Designing a nanobody against a YjdM C-terminal domain protein

A lysine stands out in one loop of our target, offering a binder a charged tip, a long hydrocarbon stem and a stretch of backbone to pair with. The target is a YjdM C-terminal domain-containing protein, and our binder is a nanobody. Every structure and outcome here is a computational prediction, with nothing measured in the laboratory.

Here is the target: MSEEYVYDEATGEWVPAGEVSAATPASDGMEVRDSVGNLLADGDAVTLIKDLKVKGTSQTLKRGTAIKSIRLTGDPQEIDCRFDGIKGLVLRAEFVKKR

And here is the starting nanobody: QVQLQESGGGLVAAGGSLRLSCAASGNTSRIRGMGWYRQAPGKERELVASISSKGYIRYADSVKGRFTISRDNAKNTVYLAMASLKPEDTAVYYCAAFTFLGDDDPDGAFLKKYYWGQGTQVTVSS

Numbering runs sequentially along each chain, without an antibody scheme, which makes our lysine K55. In the binder's CDR3 loop, A109 pairs its backbone with target K53 and K55, F110 with target V90, and K112 with target G88. The binder's CDR2 meets the target loop from L72 to P76. Each trial alters the best design so far, which we call the parent sequence.

1. We begin with Y56I and D105Y. Binder Y56 lies against target G74, D75 and P76, while binder D105 rests on target K55. The pair is predicted to be harmful. The variant cannot be placed reliably, so we have no new contacts to read. Perhaps a branched isoleucine covers that loop less well than a flat ring, but either substitution could be responsible.

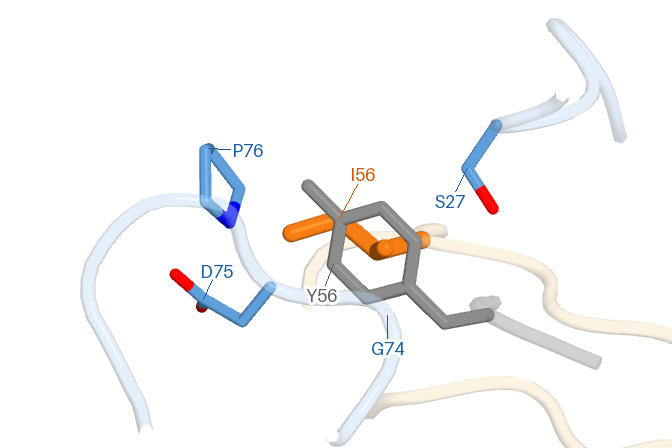
Y56I near target G74, D75 and P76, with the old side chain in gray, the new one in orange and target residues in blue. Here and below, any dashes link polar atoms that lie close in one sampled model; the text counts only contacts that most of the models share.

2. Next come M34F and F100L. Binder M34, in CDR1, has no lasting contact with the target, and binder F100 leans on target V90. This variant scores below the parent sequence. Its placement is again uncertain, so we can only speculate that leucine covers the valine less fully, or that the bulkier F34 disturbs the nanobody itself.

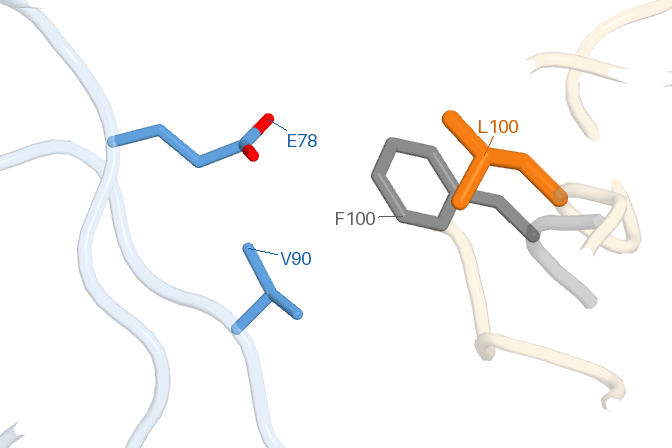
F100L beside target E78 and V90, with the variant laid onto the parent's pose.

3. S53A removes a hydroxyl from a serine touching target Y7, and L101Y enlarges a leucine that grazes target K55. Together they are expected to reduce affinity. A53 loses the Y7 contact, and Y101 only brushes target K55 and G56. The binder shifts, bringing its A109 against target L89 and L91, but this apparently does not compensate.

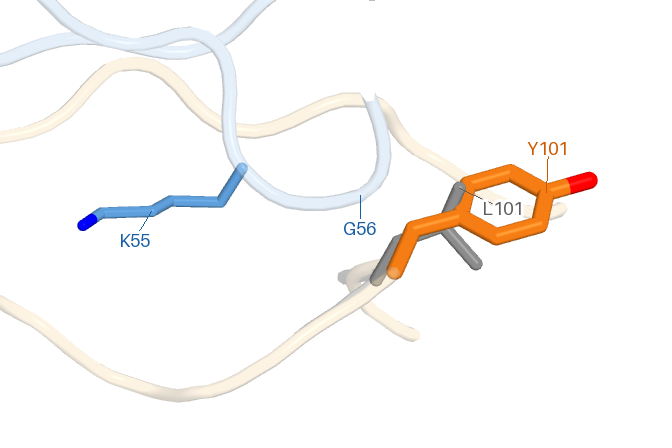
L101Y with target K55 and G56.

4. Now consider R58K with T99I. Binder R58 forms a salt bridge with target D42 and a hydrogen bond to the backbone of target L72, close to the positive target R71; binder T99 makes no steady contact. The substitutions are predicted to strengthen binding, and both enter the parent sequence. K58 keeps the salt bridge and lies along target L72 and T73, while a shift brings binder K64 to target D28. Less repulsion from R71 is a plausible reason, although I99, still out of contact, could help by shaping CDR3.

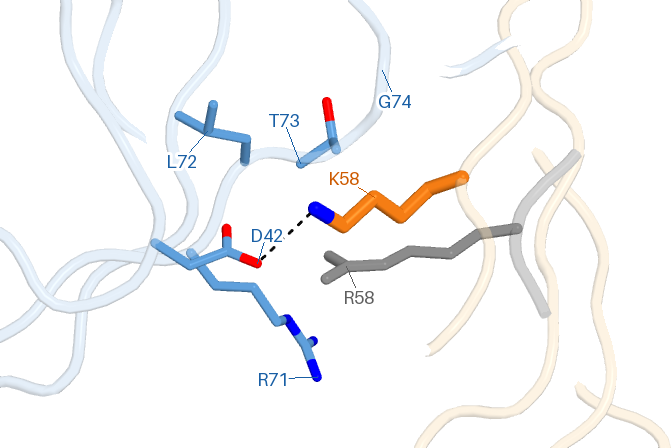
R58K among target D42, R71, L72 and T73.

5. R30G changes a CDR1 residue with no regular partner, and K58R replaces the lysine that meets target D42, L72 and T73. The result scores below the parent sequence. Arginine regains its hydrogen bond to L72 but leaves T73, and binder K64 loses a salt bridge to target D28. This fits a preference for lysine at 58, though the glycine may also loosen CDR1.

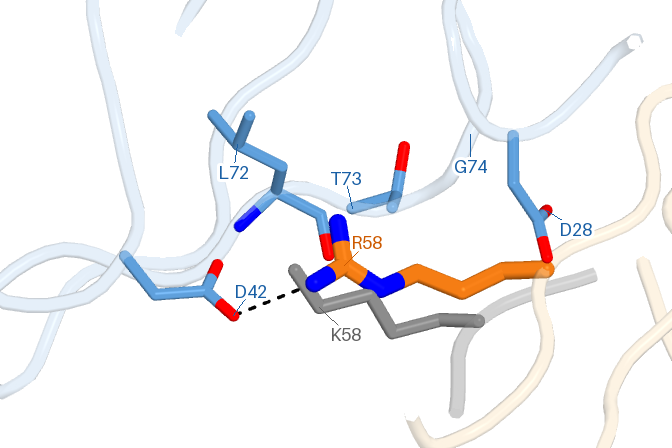
K58R with target D28, D42, L72 and T73.

6. In CDR3 we have D107Y and G108A. Binder D107 currently skims target K50, L52 and F95, and binder G108 skims target K53 and F95. The pair is predicted to be harmless but brings no gain, so the parent sequence stays. A108 settles against target K55, Y107 merely grazes target L52, and binder K64 leaves target D28. Small gains and losses may be cancelling.

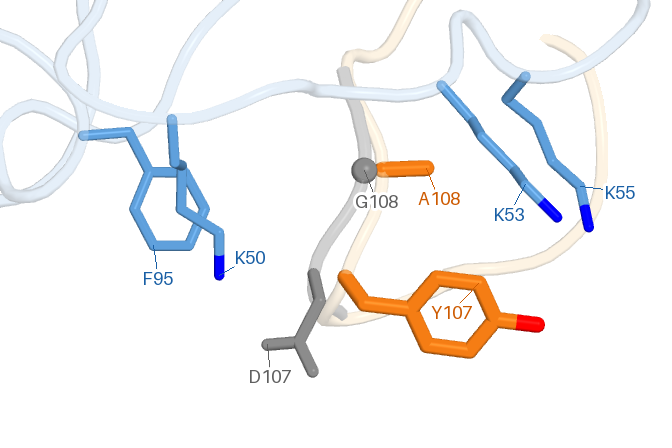
G108A and D107Y near target K50, K53, K55 and F95.

7. Y56G removes the ring lying across target G74, D75 and P76, and L101V shortens the leucine at the edge of target K55. This is predicted to weaken binding greatly. G56 retains only a trace of contact with G74, V101 remains peripheral, and the binder moves. Losing the ring's broad surface is the likelier cause, and a new salt bridge from binder D107 to target K50 does not rescue the design.

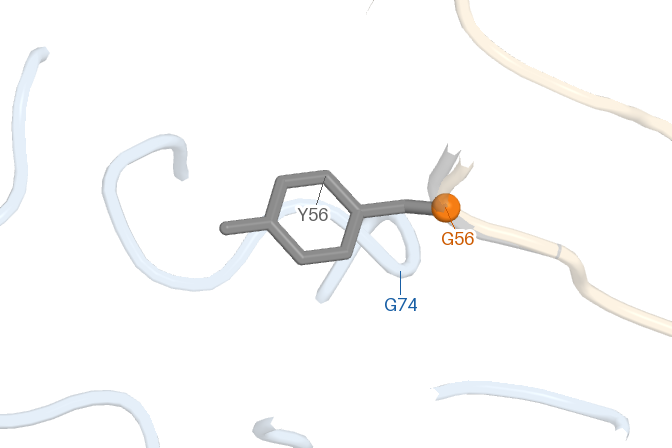
Y56G beside target G74, with the parent binder laid onto the new pose.

8. S50T and Y114W enlarge binder residues that lightly touch target T73 and D80, respectively. The variant scores about level with the parent sequence and is not kept. T50 still just reaches T73, W114 has no steady partner, and binder Y59 takes over from K64 against target D28. These positions seem to tolerate a little extra bulk without profiting from it.

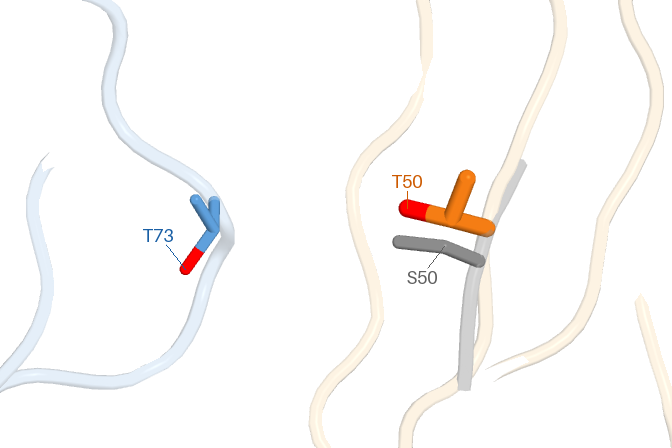
S50T next to target T73.

9. Take A109S with L111F. Binder A109 pairs with the backbone of target K53 and K55 and touches target V54, while binder L111 sits against target V54 and L89. The combination is expected to reduce affinity. F111 spreads further, reaching target K55, I86 and G88 as well, but S109 loses the V54 contact and the backbone bond to K55, despite adding a bond to the K53 backbone. A polar serine or a bulky ring may upset the close backbone fit.

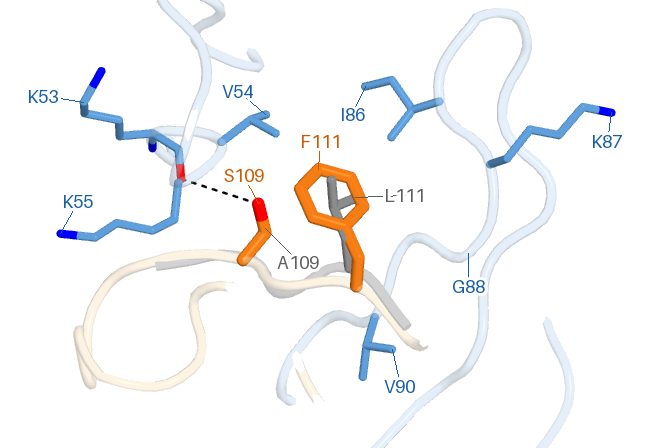
L111F and A109S among target K53, V54, K55, I86 and G88.

10. G108A returns, now with F110H. Binder G108 skims target K53 and F95, and binder F110 pairs its backbone with target V90. This variant scores above the parent sequence, and we carry both substitutions forward. A108 and H110 each press against target K55, the V90 bond survives, and binder A109 reaches target L91. A closer fit around the lysine may outweigh its lost salt bridge with binder D105. Trial 6 hints that the histidine matters, but neither substitution is tested alone.

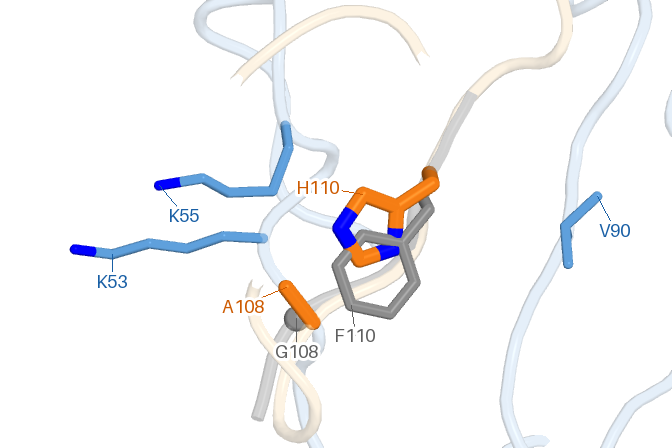
F110H and G108A with target K53, K55 and V90.

11. Y56K puts a flexible, positive side chain where the ring covers target G74 to P76, and H110Y enlarges the histidine that meets target K55 and V90. The pair is predicted to be very harmful, and no dependable pose emerges. We might expect lysine to suit the acidic target D75, but alongside trial 7 this suggests that the ring matters more than charge. Y110 may share the blame.

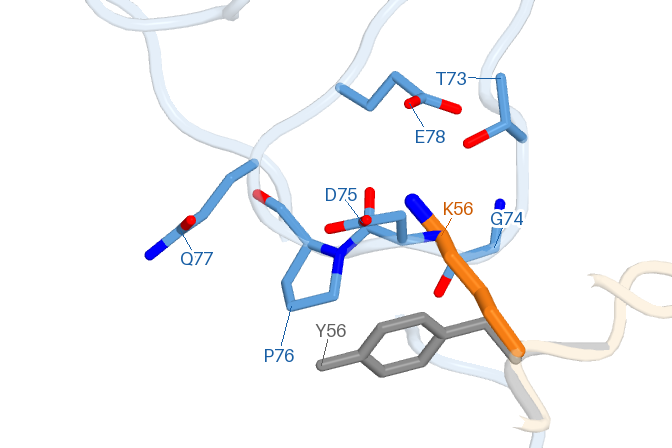
Y56K along target T73 to E78, with the variant laid onto the parent's pose.

12. Here L101Y accompanies H110G. Binder L101 brushes target K55 and G56, while binder H110 rests on K55 and bonds to the backbone of target V90. The change is predicted to weaken binding. Glycine keeps the backbone bond but loses the K55 contact, and Y101 remains marginal. Binder D105 and D107 gain salt bridges to target K55 and K50, yet these apparently cannot offset a missing side chain and a more flexible loop.

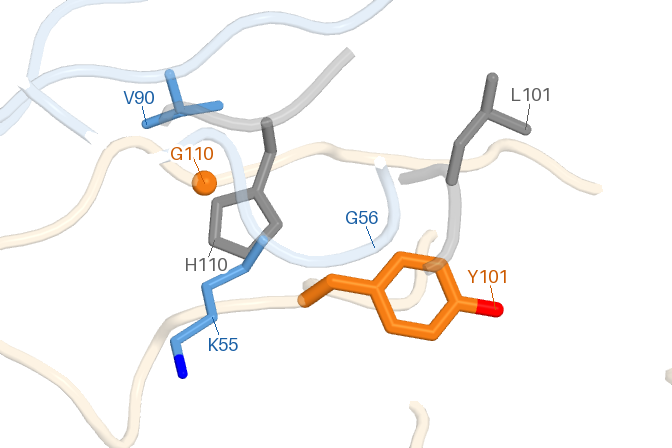
H110G and L101Y near target K55, G56 and V90.

13. D104Y replaces an aspartate with no steady target contact, and L111V trims a leucine touching target V54, T57 and L89. The pair is expected to enhance affinity, and both join the parent sequence. V111 now sits against target I86, while Y104 stays out of contact. Valine favors an extended backbone, which may suit a segment paired with the target's own, although an indirect effect of Y104 is possible.

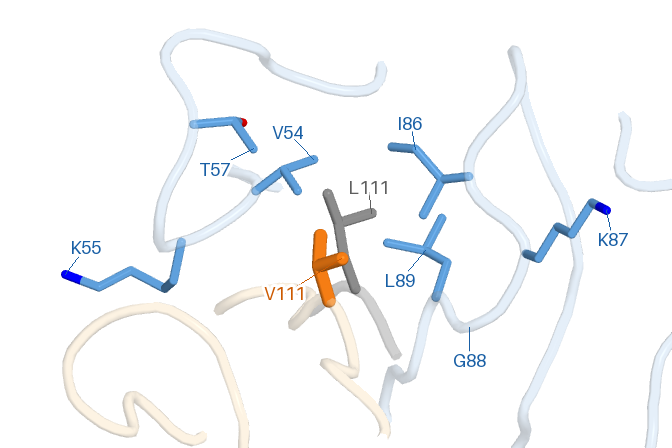
L111V among target V54, T57, I86 and L89.

14. H110F and V111L restore the starting residues where histidine meets target K55 and V90 and valine meets target I86. The variant scores below the parent sequence. F110 makes the same contacts as histidine, but L111 only skims its surroundings, and binder A109 loses target L89. That points toward a poorer fit for leucine, without clearing the phenylalanine.

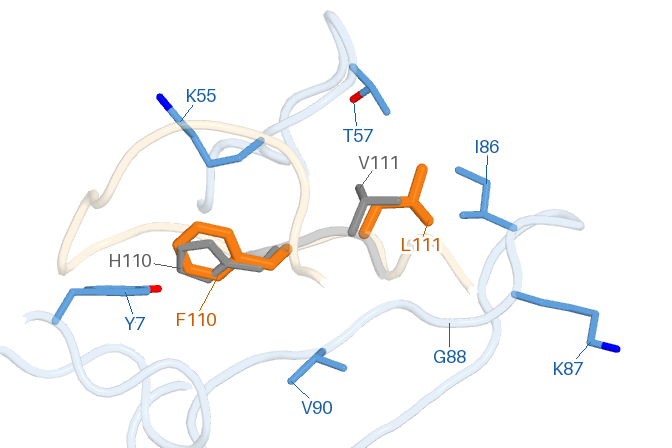
V111L and H110F near target K55, T57, I86 and V90, with the parent binder laid onto the new pose.

15. We turn to Y56L and A109P. Binder Y56 covers target G74 to P76; binder A109 bonds to target K53 and K55 and touches target V54 and L89. These substitutions are predicted to be harmful. L56 no longer reaches P76. P109 finds target L52, V54 and L91, but proline has no amide hydrogen to donate, and the backbone bond to K53 disappears. Either loss could explain the result.

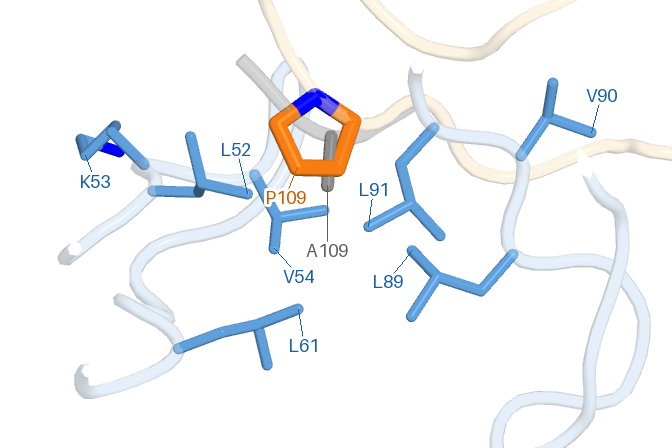
A109P with target L52, K53, V54, L89 and L91.

16. R32E reverses a CDR1 charge that has no steady target partner, and D107Y replaces the aspartate grazing target K50, L52 and F95. Predicted binding is essentially unchanged, and the parent sequence stands. Y107 now lies against target F95, an aromatic pairing that looks attractive. The contacts do not explain why no benefit follows.

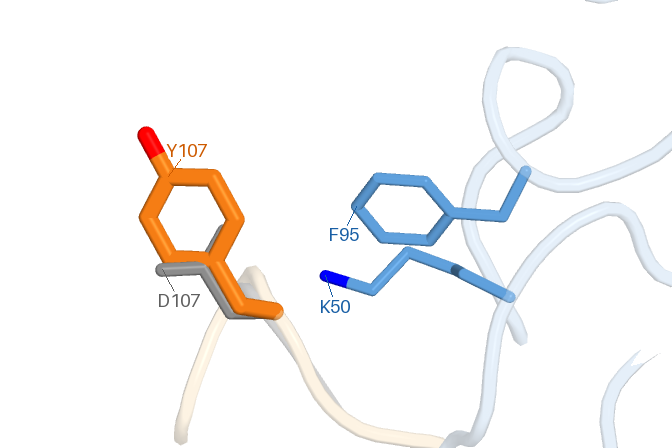
D107Y beside target K50 and F95.

17. I51V shortens a binder residue with no lasting target contact, while V111G removes the side chain resting on target I86. The pair is expected to reduce affinity. V51 stays out of contact, and G111 only brushes target G88 and L89 as the binder shifts. The likely costs are lost hydrophobic contact and a looser backbone.

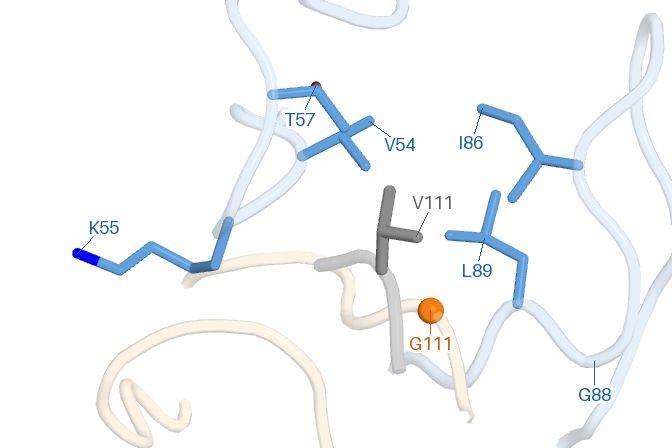
V111G among target V54, I86, G88 and L89.

Our best design is therefore the one from trial 13, carrying R58K, T99I, D104Y, G108A, F110H and L111V. It scores far above the starting nanobody, and its interface is predicted with moderate confidence.

Here is its sequence: QVQLQESGGGLVAAGGSLRLSCAASGNTSRIRGMGWYRQAPGKERELVASISSKGYIKYADSVKGRFTISRDNAKNTVYLAMASLKPEDTAVYYCAAFIFLGDYDPDAAHVKKYYWGQGTQVTVSS

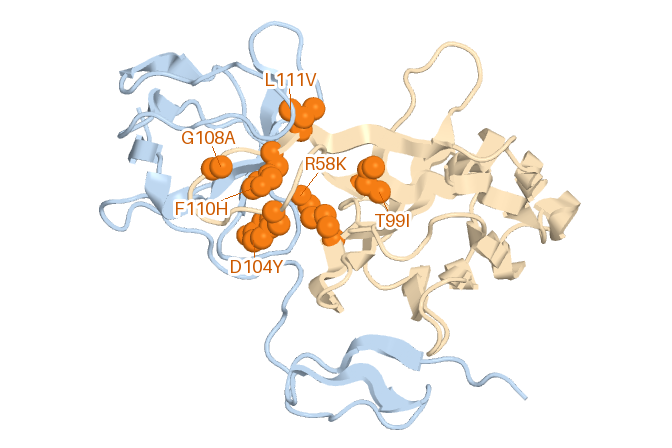
The whole final complex, with the target in pale blue, the binder in pale orange and side chains that differ from the start as orange spheres.

So what does this target want? The predictions favor a CDR3 that pairs its backbone with target K53 and K55 on one side and target G88 and V90 on the other. Along that binder segment, they favor alanine at 108 and histidine at 110 against target K55, a small nonpolar residue with a free backbone NH at 109, and a compact valine at 111 against target I86. Binder F100 rests on target V90, and binder K112, never varied, forms a salt bridge with target D80.

In CDR2, the predictions favor tyrosine at 56 across target G74 to P76, and lysine at 58 facing target D42. They argue against giving up that ring, against serine or proline at 109, and against glycine at 110 or 111, while extra aromatic bulk at 101, 107 or 114 shows no benefit. Because the substitutions come in pairs, each preference remains an inference, but together they favor a close backbone fit over simply adding contacts.